# Nanobody design against a bacterial ABM domain-containing protein

The target, an ABM domain-containing protein from bacteria: MVTKGLYVAFEAKPGLEGAVADFLKAGLSIVNKERDTTAWFALEMGPAKFGIFDVFEKEDGRDFHLNGDLAKLLFSRADELFSSPPVVQKLDVIASKLP

The starting nanobody (both chains numbered sequentially, with no antibody scheme): QVQLQESGGGLVQAGGSLRLSCAASGNISNIDIVGWYRQAPGKERELVASIDYRPQTAYADSVKGRFTISRDNAKNTVYLQMNSLKPEDTAVYYCAASKLMRIGDPRLREEDVAYWGQGTQVTVSS

Predicted complex (target, then binder):
Amino acid sequence: MVTKGLYVAFEAKPGLEGAVADFLKAGLSIVNKERDTTAWFALEMGPAKFGIFDVFEKEDGRDFHLNGDLAKLLFSRADELFSSPPVVQKLDVIASKLP
Amino acid sequence: QVQLQESGGGLVQAGGSLRLSCAASGNISNIDIVGWYRQAPGKERELVASIDYRPQTAYADSVKGRFTISRDNAKNTVYLQMNSLKPEDTAVYYCAASKLMRIGDPRLREEDVAYWGQGTQVTVSS
Repeated sequence: MVTKGLYVAFEAKPGLEGAVADFLKAGLSIVNKERDTTAWFALEMGPAKFGIFDVFEKEDGRDFHLNGDLAKLLFSRADELFSSPPVVQKLDVIASKLP
Repeated sequence: QVQLQESGGGLVQAGGSLRLSCAASGNISNIDIVGWYRQAPGKERELVASIDYRPQTAYADSVKGRFTISRDNAKNTVYLQMNSLKPEDTAVYYCAASKLMRIGDPRLREEDVAYWGQGTQVTVSS
């Protein structure tokens, strides 16, 4: 049962919308190695607007993800790809349905 | 609901040291950035120092090299070690916490603060 979430919002620099989408798609292979990341969604939310929503059973899995390889790569490329600092919000999951 | 409890303020002579503590309680699992703001009489409230989960830190230029922010996760407490204090450091110091983090920017922005402490007075006499 998932109890913790993260929501990350991004805005791509003009002309880099495709690069951001490709980066997020490539991130799936990295996050698939994270046993404690229960579900992970890369989202297109509007013109140049993207997001990641992910959920975890426990805070430990969320902390692992935030210090993991995908997070490090995102931090290292943030100035290259995004028009402003991405915003991270930690969440409690109050209800869920998963397969 | 999060509660922030400051301690460690007081009166100290210039050149002295104080350590402020900010203990967090309640639903703290989603707190990301904790920091200290200060406000002197007739002045705007300003960020002094902040620390995020990685931890990365930020400091006001006026306190760099003199103040150190740190965190003890086992006690859910953030500390501000204030060395080489000056009369200009006299202010009410407020603990503040945010549920938001902006990647690449460990500064606690005032508009992101979700919770404030009640404040603790620091007075530095010459």

Nothing here was measured: every structure and outcome is a computer prediction.

## CDR2 and CDR3

Round 1 tried Y53I in CDR2, which gave a poorer predicted binder than the starting design, the initial reference. Tyr53 had rested against the target's helical Leu66 and hydrogen-bonded to its backbone. An isoleucine side chain cannot make that bond, but the variant could not be placed reliably on the target, so its contacts offered no explanation.

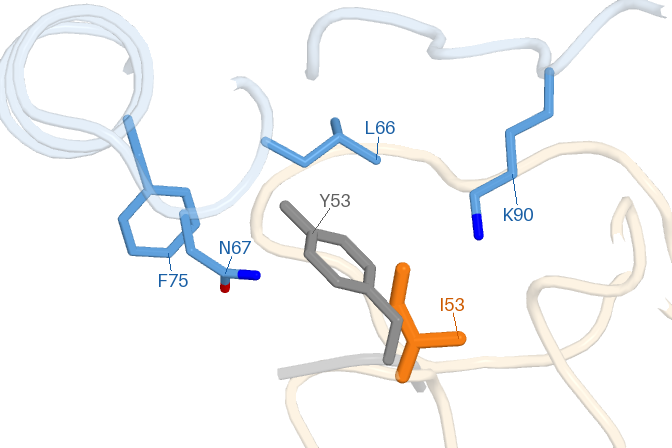
Y53I beside target Leu66, Asn67, Phe75 and Lys90, with the old side chain gray, the new one orange and the target's residues blue. These views use one predicted model apiece and draw its polar contacts as dashes; the text counts only contacts that most of the models share.

Round 2 made R109I in CDR3, a change predicted to be harmless but no improvement, so the reference stayed. Arg109 had only grazed the target's Pro85, and isoleucine made no lasting contact. The position probably contributed little to the interface.

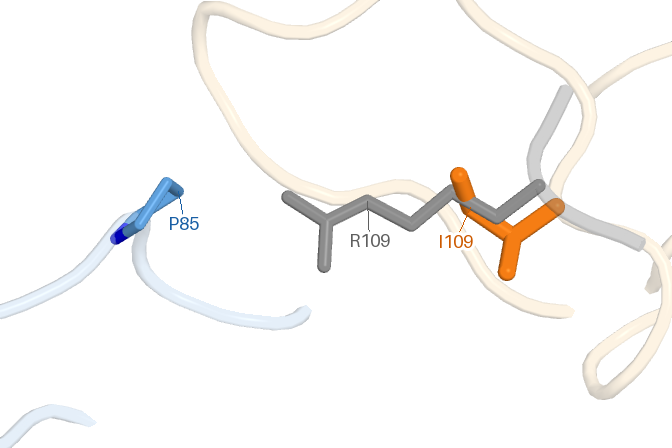
R109I near target Pro85.

In round 3, L100T and M101F together outperformed the reference in silico and were carried forward. Both sit in CDR3, alongside a target strand. Leu100 had leaned on the target's Gln89, whereas Thr100 lightly brushed Val87, Val88 and Gln89. Phe101 kept methionine's backbone hydrogen bond and side-chain contact with target Val88, and the binder's Lys99 gained a backbone bond to target Lys90. A rigid ring may have helped settle the loop against the strand, although neither change was tested alone.

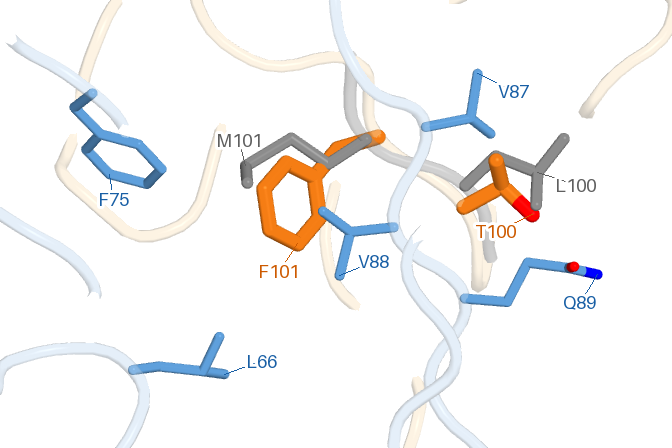
M101F and L100T with target Leu66, Phe75, Val87, Val88 and Gln89.

Round 4 combined R54S, F101Y and I103T, and the result underperformed in silico. Ser54 lost arginine's contact with target Phe75, and Tyr101 kept only the backbone bond to target Val88. Thr103 added a hydrogen bond to the backbone of target Pro86 but gave up isoleucine's contacts with Leu74 and Val88. Backbone bonds from binder Ser29 to target Arg62 and from binder Lys99 to target Lys90 also disappeared. Reduced hydrophobic contact was a plausible cause, though no single change could be blamed.

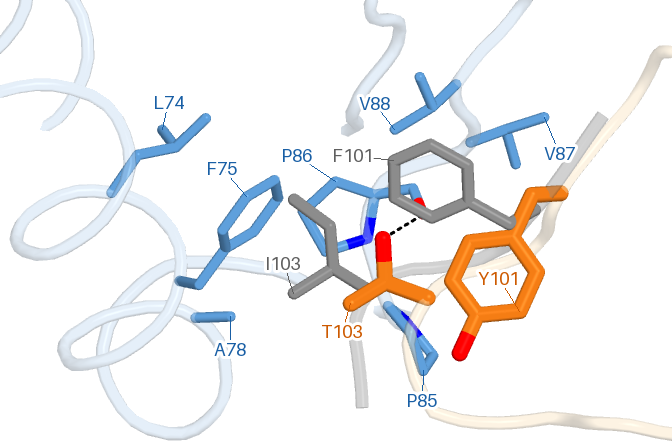
I103T and F101Y with target Leu74, Phe75, Pro86 and Val88.

Round 5 returned to Y53I, which this time yielded a better predicted binder and became the reference. In the design carrying Thr100 and Phe101, Tyr53 had lain against target Phe75, without its original bond to Leu66. Ile53 only skimmed target Lys90, and the binder's Arg54 lost its Phe75 contact too. Those losses did not explain the gain, but the contrast with round 1 showed that a substitution's predicted effect can depend on the rest of the binder.

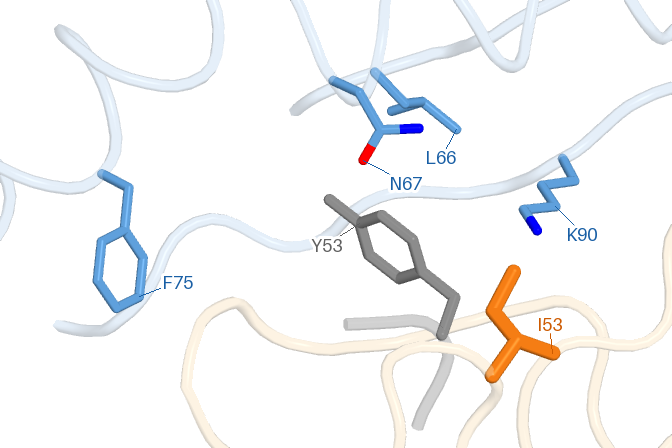
Y53I with target Leu66, Asn67, Phe75 and Lys90.

## The target strand around Val88 and Asp92

Round 6 tested F101Y alone, and it was predicted to be harmful. The backbone bond to target Val88 survived, but the side-chain contact did not, and the binder's Asp32 no longer nestled against target Lys90. Tyrosine differs from phenylalanine only by a hydroxyl, so the extra size or polarity presumably suited this nonpolar spot badly.

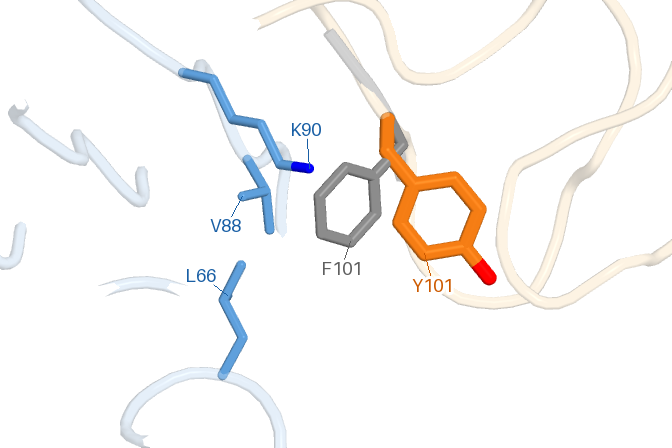
F101Y with target Leu66, Val88 and Lys90.

With F101I, round 7 produced a much poorer predicted binder. Ile101 also held the backbone bond to target Val88 while losing the side-chain contact. Hydrophobicity alone was apparently not enough: a short, branched residue may lack the reach of phenylalanine or the original methionine.

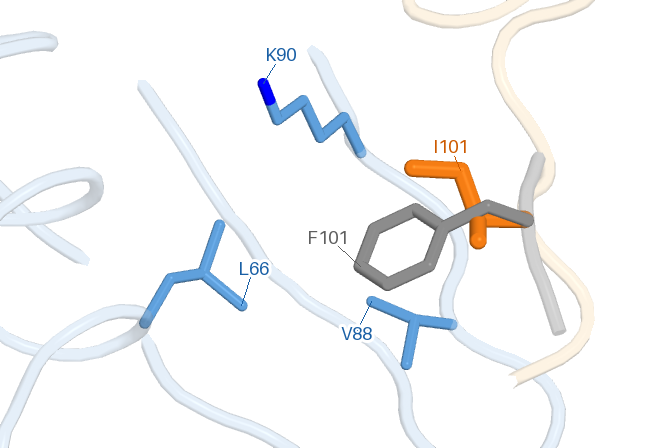
F101I with target Leu66, Val88 and Lys90.

Round 8 paired N30S in CDR1 with I103L in CDR3 and underperformed badly in silico. Asn30 had hydrogen-bonded to the target's Arg62 and Asp92 while lying against Lys90, but the shorter serine made only glancing contact with Arg62 and Lys90. Leu103 preserved isoleucine's contacts with target Phe75, Pro86 and Val88. That made the loss of the asparagine's bridge between helix and strand the likelier cause.

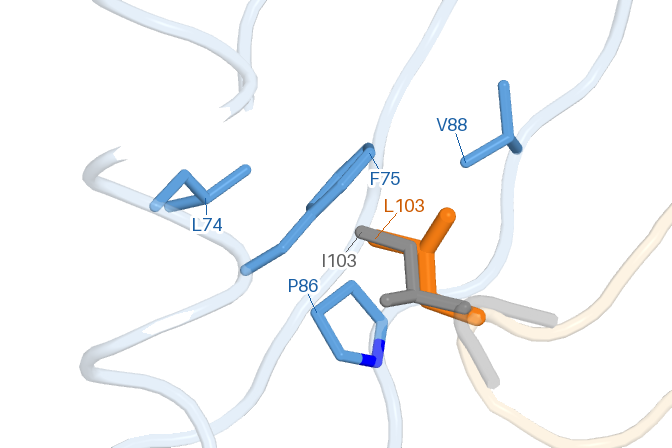
I103L with target Leu74, Phe75, Pro86 and Val88.

N27D and F101L, in round 9, were jointly predicted to be very harmful. In CDR1, Asn27 had hydrogen-bonded to target Asp92, and aspartate instead put a negative charge beside that acid. Leu101 kept the backbone bond to target Val88 but lost the side-chain contact, as tyrosine and isoleucine had. Charge repulsion, poorer fit or both could have been responsible.

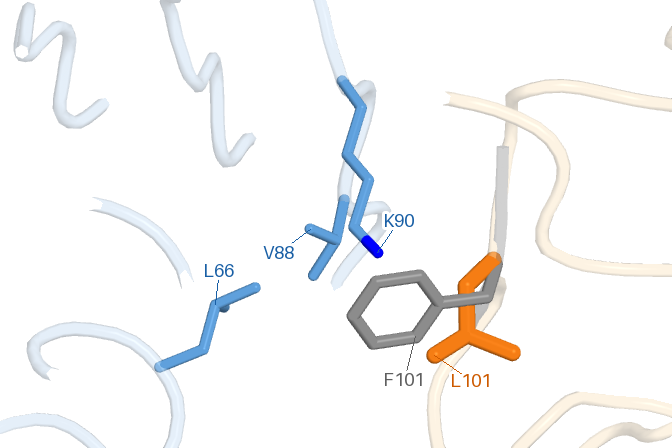
F101L with target Leu66, Val88 and Lys90.

Round 10 brought in D32F, F101E and G104D, giving a far poorer predicted binder. In CDR1, Phe32 spread across target Val88, Gln89 and Lys90 but forfeited aspartate's salt bridge to Lys90. Glu101 retained only the backbone bond to target Val88, and Asp104 lost glycine's faint contact with target Phe75. Placing acids near a hydrophobic surface may have been costly, but the effects could not be separated.

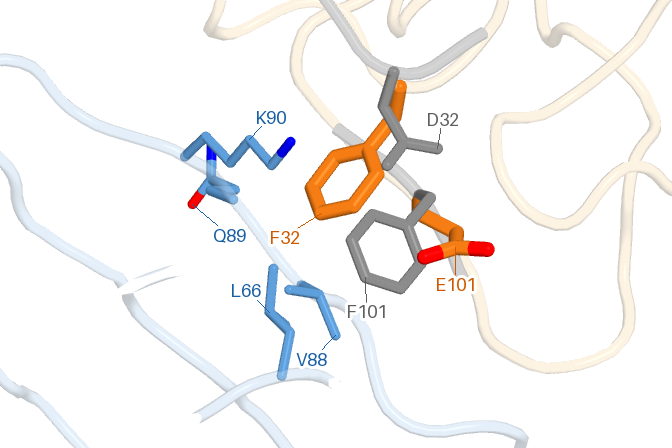
F101E and D32F with target Leu66, Val88, Gln89 and Lys90.

## The Phe75 patch and its surroundings

Round 11 isolated I103L, which made no appreciable difference in silico and was not kept. Leu103 no longer reached target Val88, but it still met Phe75 and Pro86 and kept the backbone bond to Pro86. This patch seemed to accept either aliphatic residue. Since the reference was the same as in round 8, that earlier drop pointed to N30S, alone or in combination.

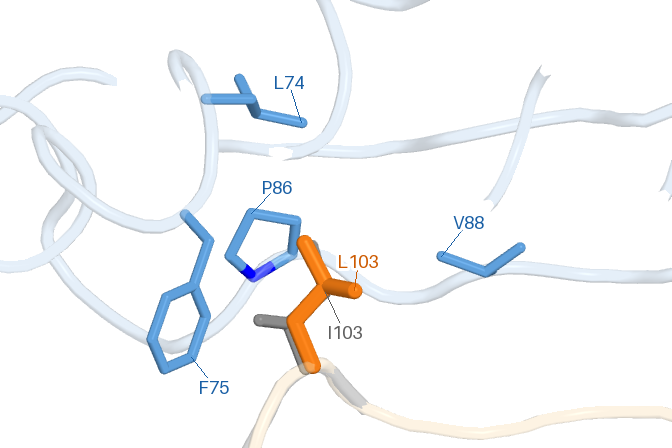
I103L on its own, with target Leu74, Phe75, Pro86 and Val88.

In round 12, I53N was predicted to be helpful, and the variant took over as the reference. Asparagine, like isoleucine, made only fleeting contact with target Lys90, so the contacts did not account for the improvement.

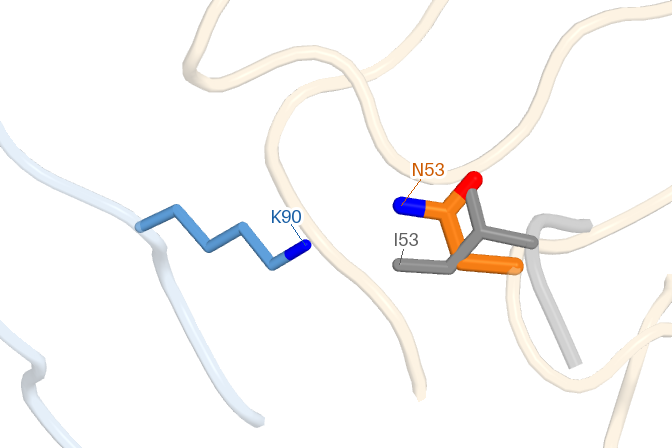
I53N near target Lys90.

Round 13 retried N30S with I103L on this new reference and again gave a poorer predicted binder, though by less than in round 8. Ser30 kept the hydrogen bonds to target Arg62 and Asp92 and the contact with Lys90, but lost Leu91. Leu103 lost target Leu74 and Val88, both of which isoleucine touched in this reference. A looser fit at either position could have mattered, and keeping the hydrogen bonds may have softened the drop.

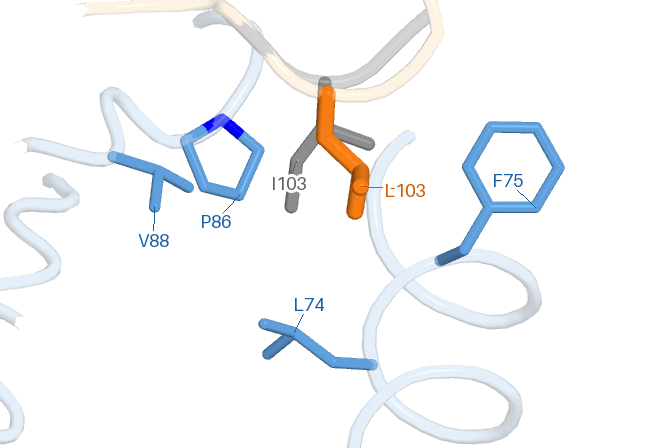
I103L with target Leu74, Phe75, Pro86 and Val88.

Round 14 introduced R54Y in CDR2, which underperformed the reference by a wide margin in silico. Arg54 had no persistent target contact in this design, whereas tyrosine settled against target Phe75. Such an aromatic pairing looks attractive, yet the added contact gave no clue to the decline.

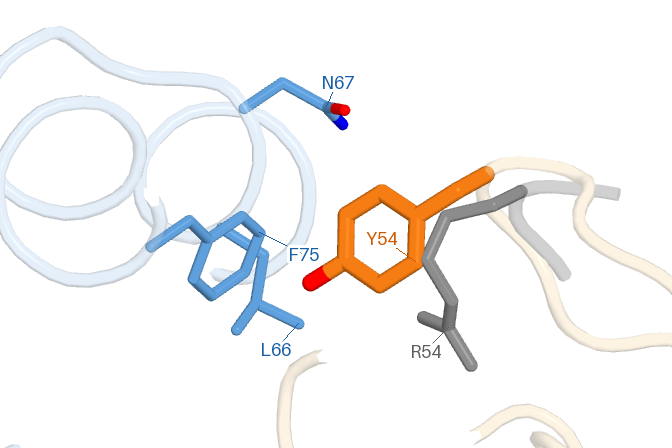
R54Y with target Leu66, Asn67 and Phe75.

R54V followed in round 15 and was also predicted to be strongly harmful. Neither arginine nor valine held on to the target, but the binder's Ile103 lost its contact with target Leu74. Position 54 may have influenced indirectly how the loops sat.

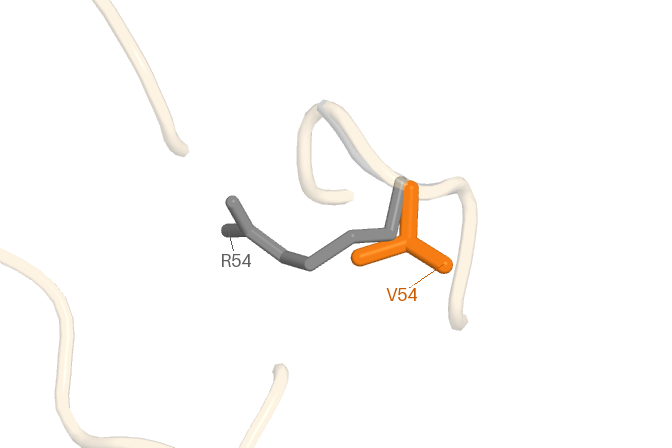
R54V, with no target residue close enough to be drawn.

## The strand at Gln89 and Lys90

Round 16 tried T100Q, which left the design about as good a predicted binder as before, so Thr100 stayed. Both side chains lay against target Gln89, suggesting that this position had room for polar residues of different lengths.

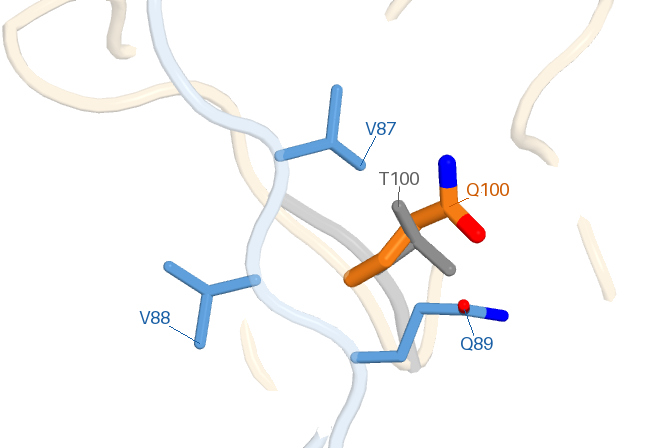
T100Q with target Val87, Val88 and Gln89.

Round 17 combined D32A, R54Y and K99N, and the variant outperformed the reference in silico and replaced it. Ala32 gave up the salt bridge to target Lys90 but stayed against that residue. Asn99 kept lysine's backbone bond to Lys90 and added a side-chain bond to the same residue's backbone. Where Arg54 had made no lasting contact, Tyr54 met target Phe75 and, unlike in round 14, hydrogen-bonded to the backbone of Leu66. The binder's Ser29 and Ile31 also gained hydrogen bonds involving backbone at target Lys90, and its Asp105 reached target Pro85.

Smaller side chains at 32 and 99 may have let the loops close around the strand. Because R54Y alone had fared so badly, its partners evidently mattered, but the gain could be credited only to the set.

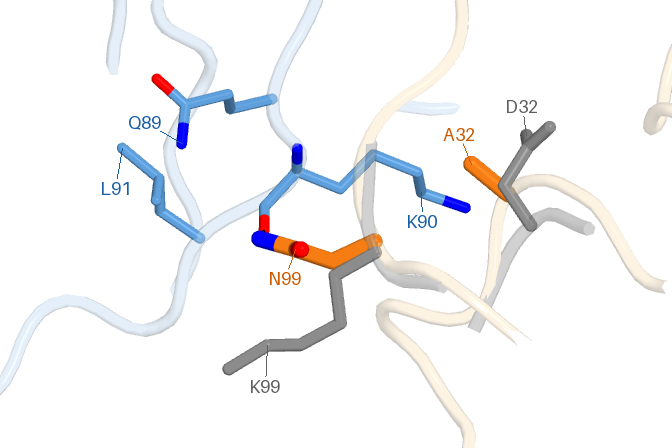
K99N and D32A with target Gln89, Lys90 and Leu91.

## The whole interface

The round 17 design was the best overall, a far better predicted binder than the start, with a confidently modelled interface. It carried D32A, Y53N, R54Y, K99N, L100T and M101F.

Its sequence: QVQLQESGGGLVQAGGSLRLSCAASGNISNIAIVGWYRQAPGKERELVASIDNYPQTAYADSVKGRFTISRDNAKNTVYLQMNSLKPEDTAVYYCAASNTFRIGDPRLREEDVAYWGQGTQVTVSS

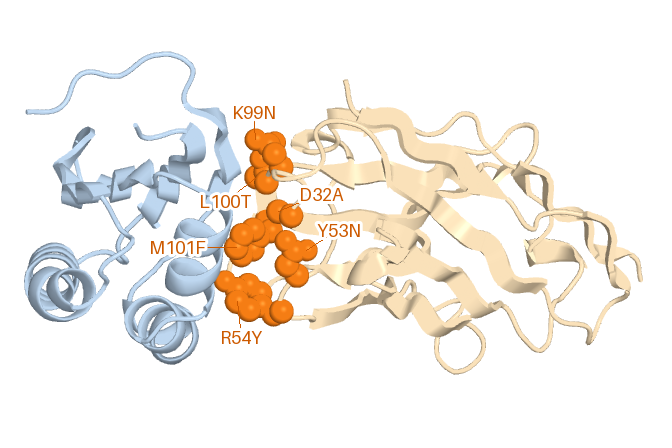
The whole final complex, with the target pale blue, the binder pale orange and the side chains that differ from the start as orange spheres.

The predictions favored a binder that laid CDR3 along the target from Pro86 to Lys90, with backbone hydrogen bonds from binder positions 99, 101 and 103. At 101 they favored phenylalanine against target Val88, as every design with tyrosine, isoleucine, leucine or glutamate there lost ground. At 103 they favored an aliphatic residue for the target's Leu74, Phe75, Pro86 and Val88 patch, with isoleucine covering it more fully than leucine. Position 100 accepted threonine or glutamine, and the arginine at 109 appeared dispensable.

In CDR1, the predictions favored neutral amides, with Asn27 bonding to target Asp92 and Asn30 bridging target Arg62 and Asp92. An acid at 27 and serine at 30 appeared only in poorer combinations and looked best avoided. In CDR2, asparagine was preferred at 53, for reasons the contacts left unclear. Tyr54 against target Leu66 and Phe75 was favored only together with Ala32 and Asn99 at target Lys90, so the predictions supported keeping those residues as a group and avoiding a lone swap of Arg54 to tyrosine or valine.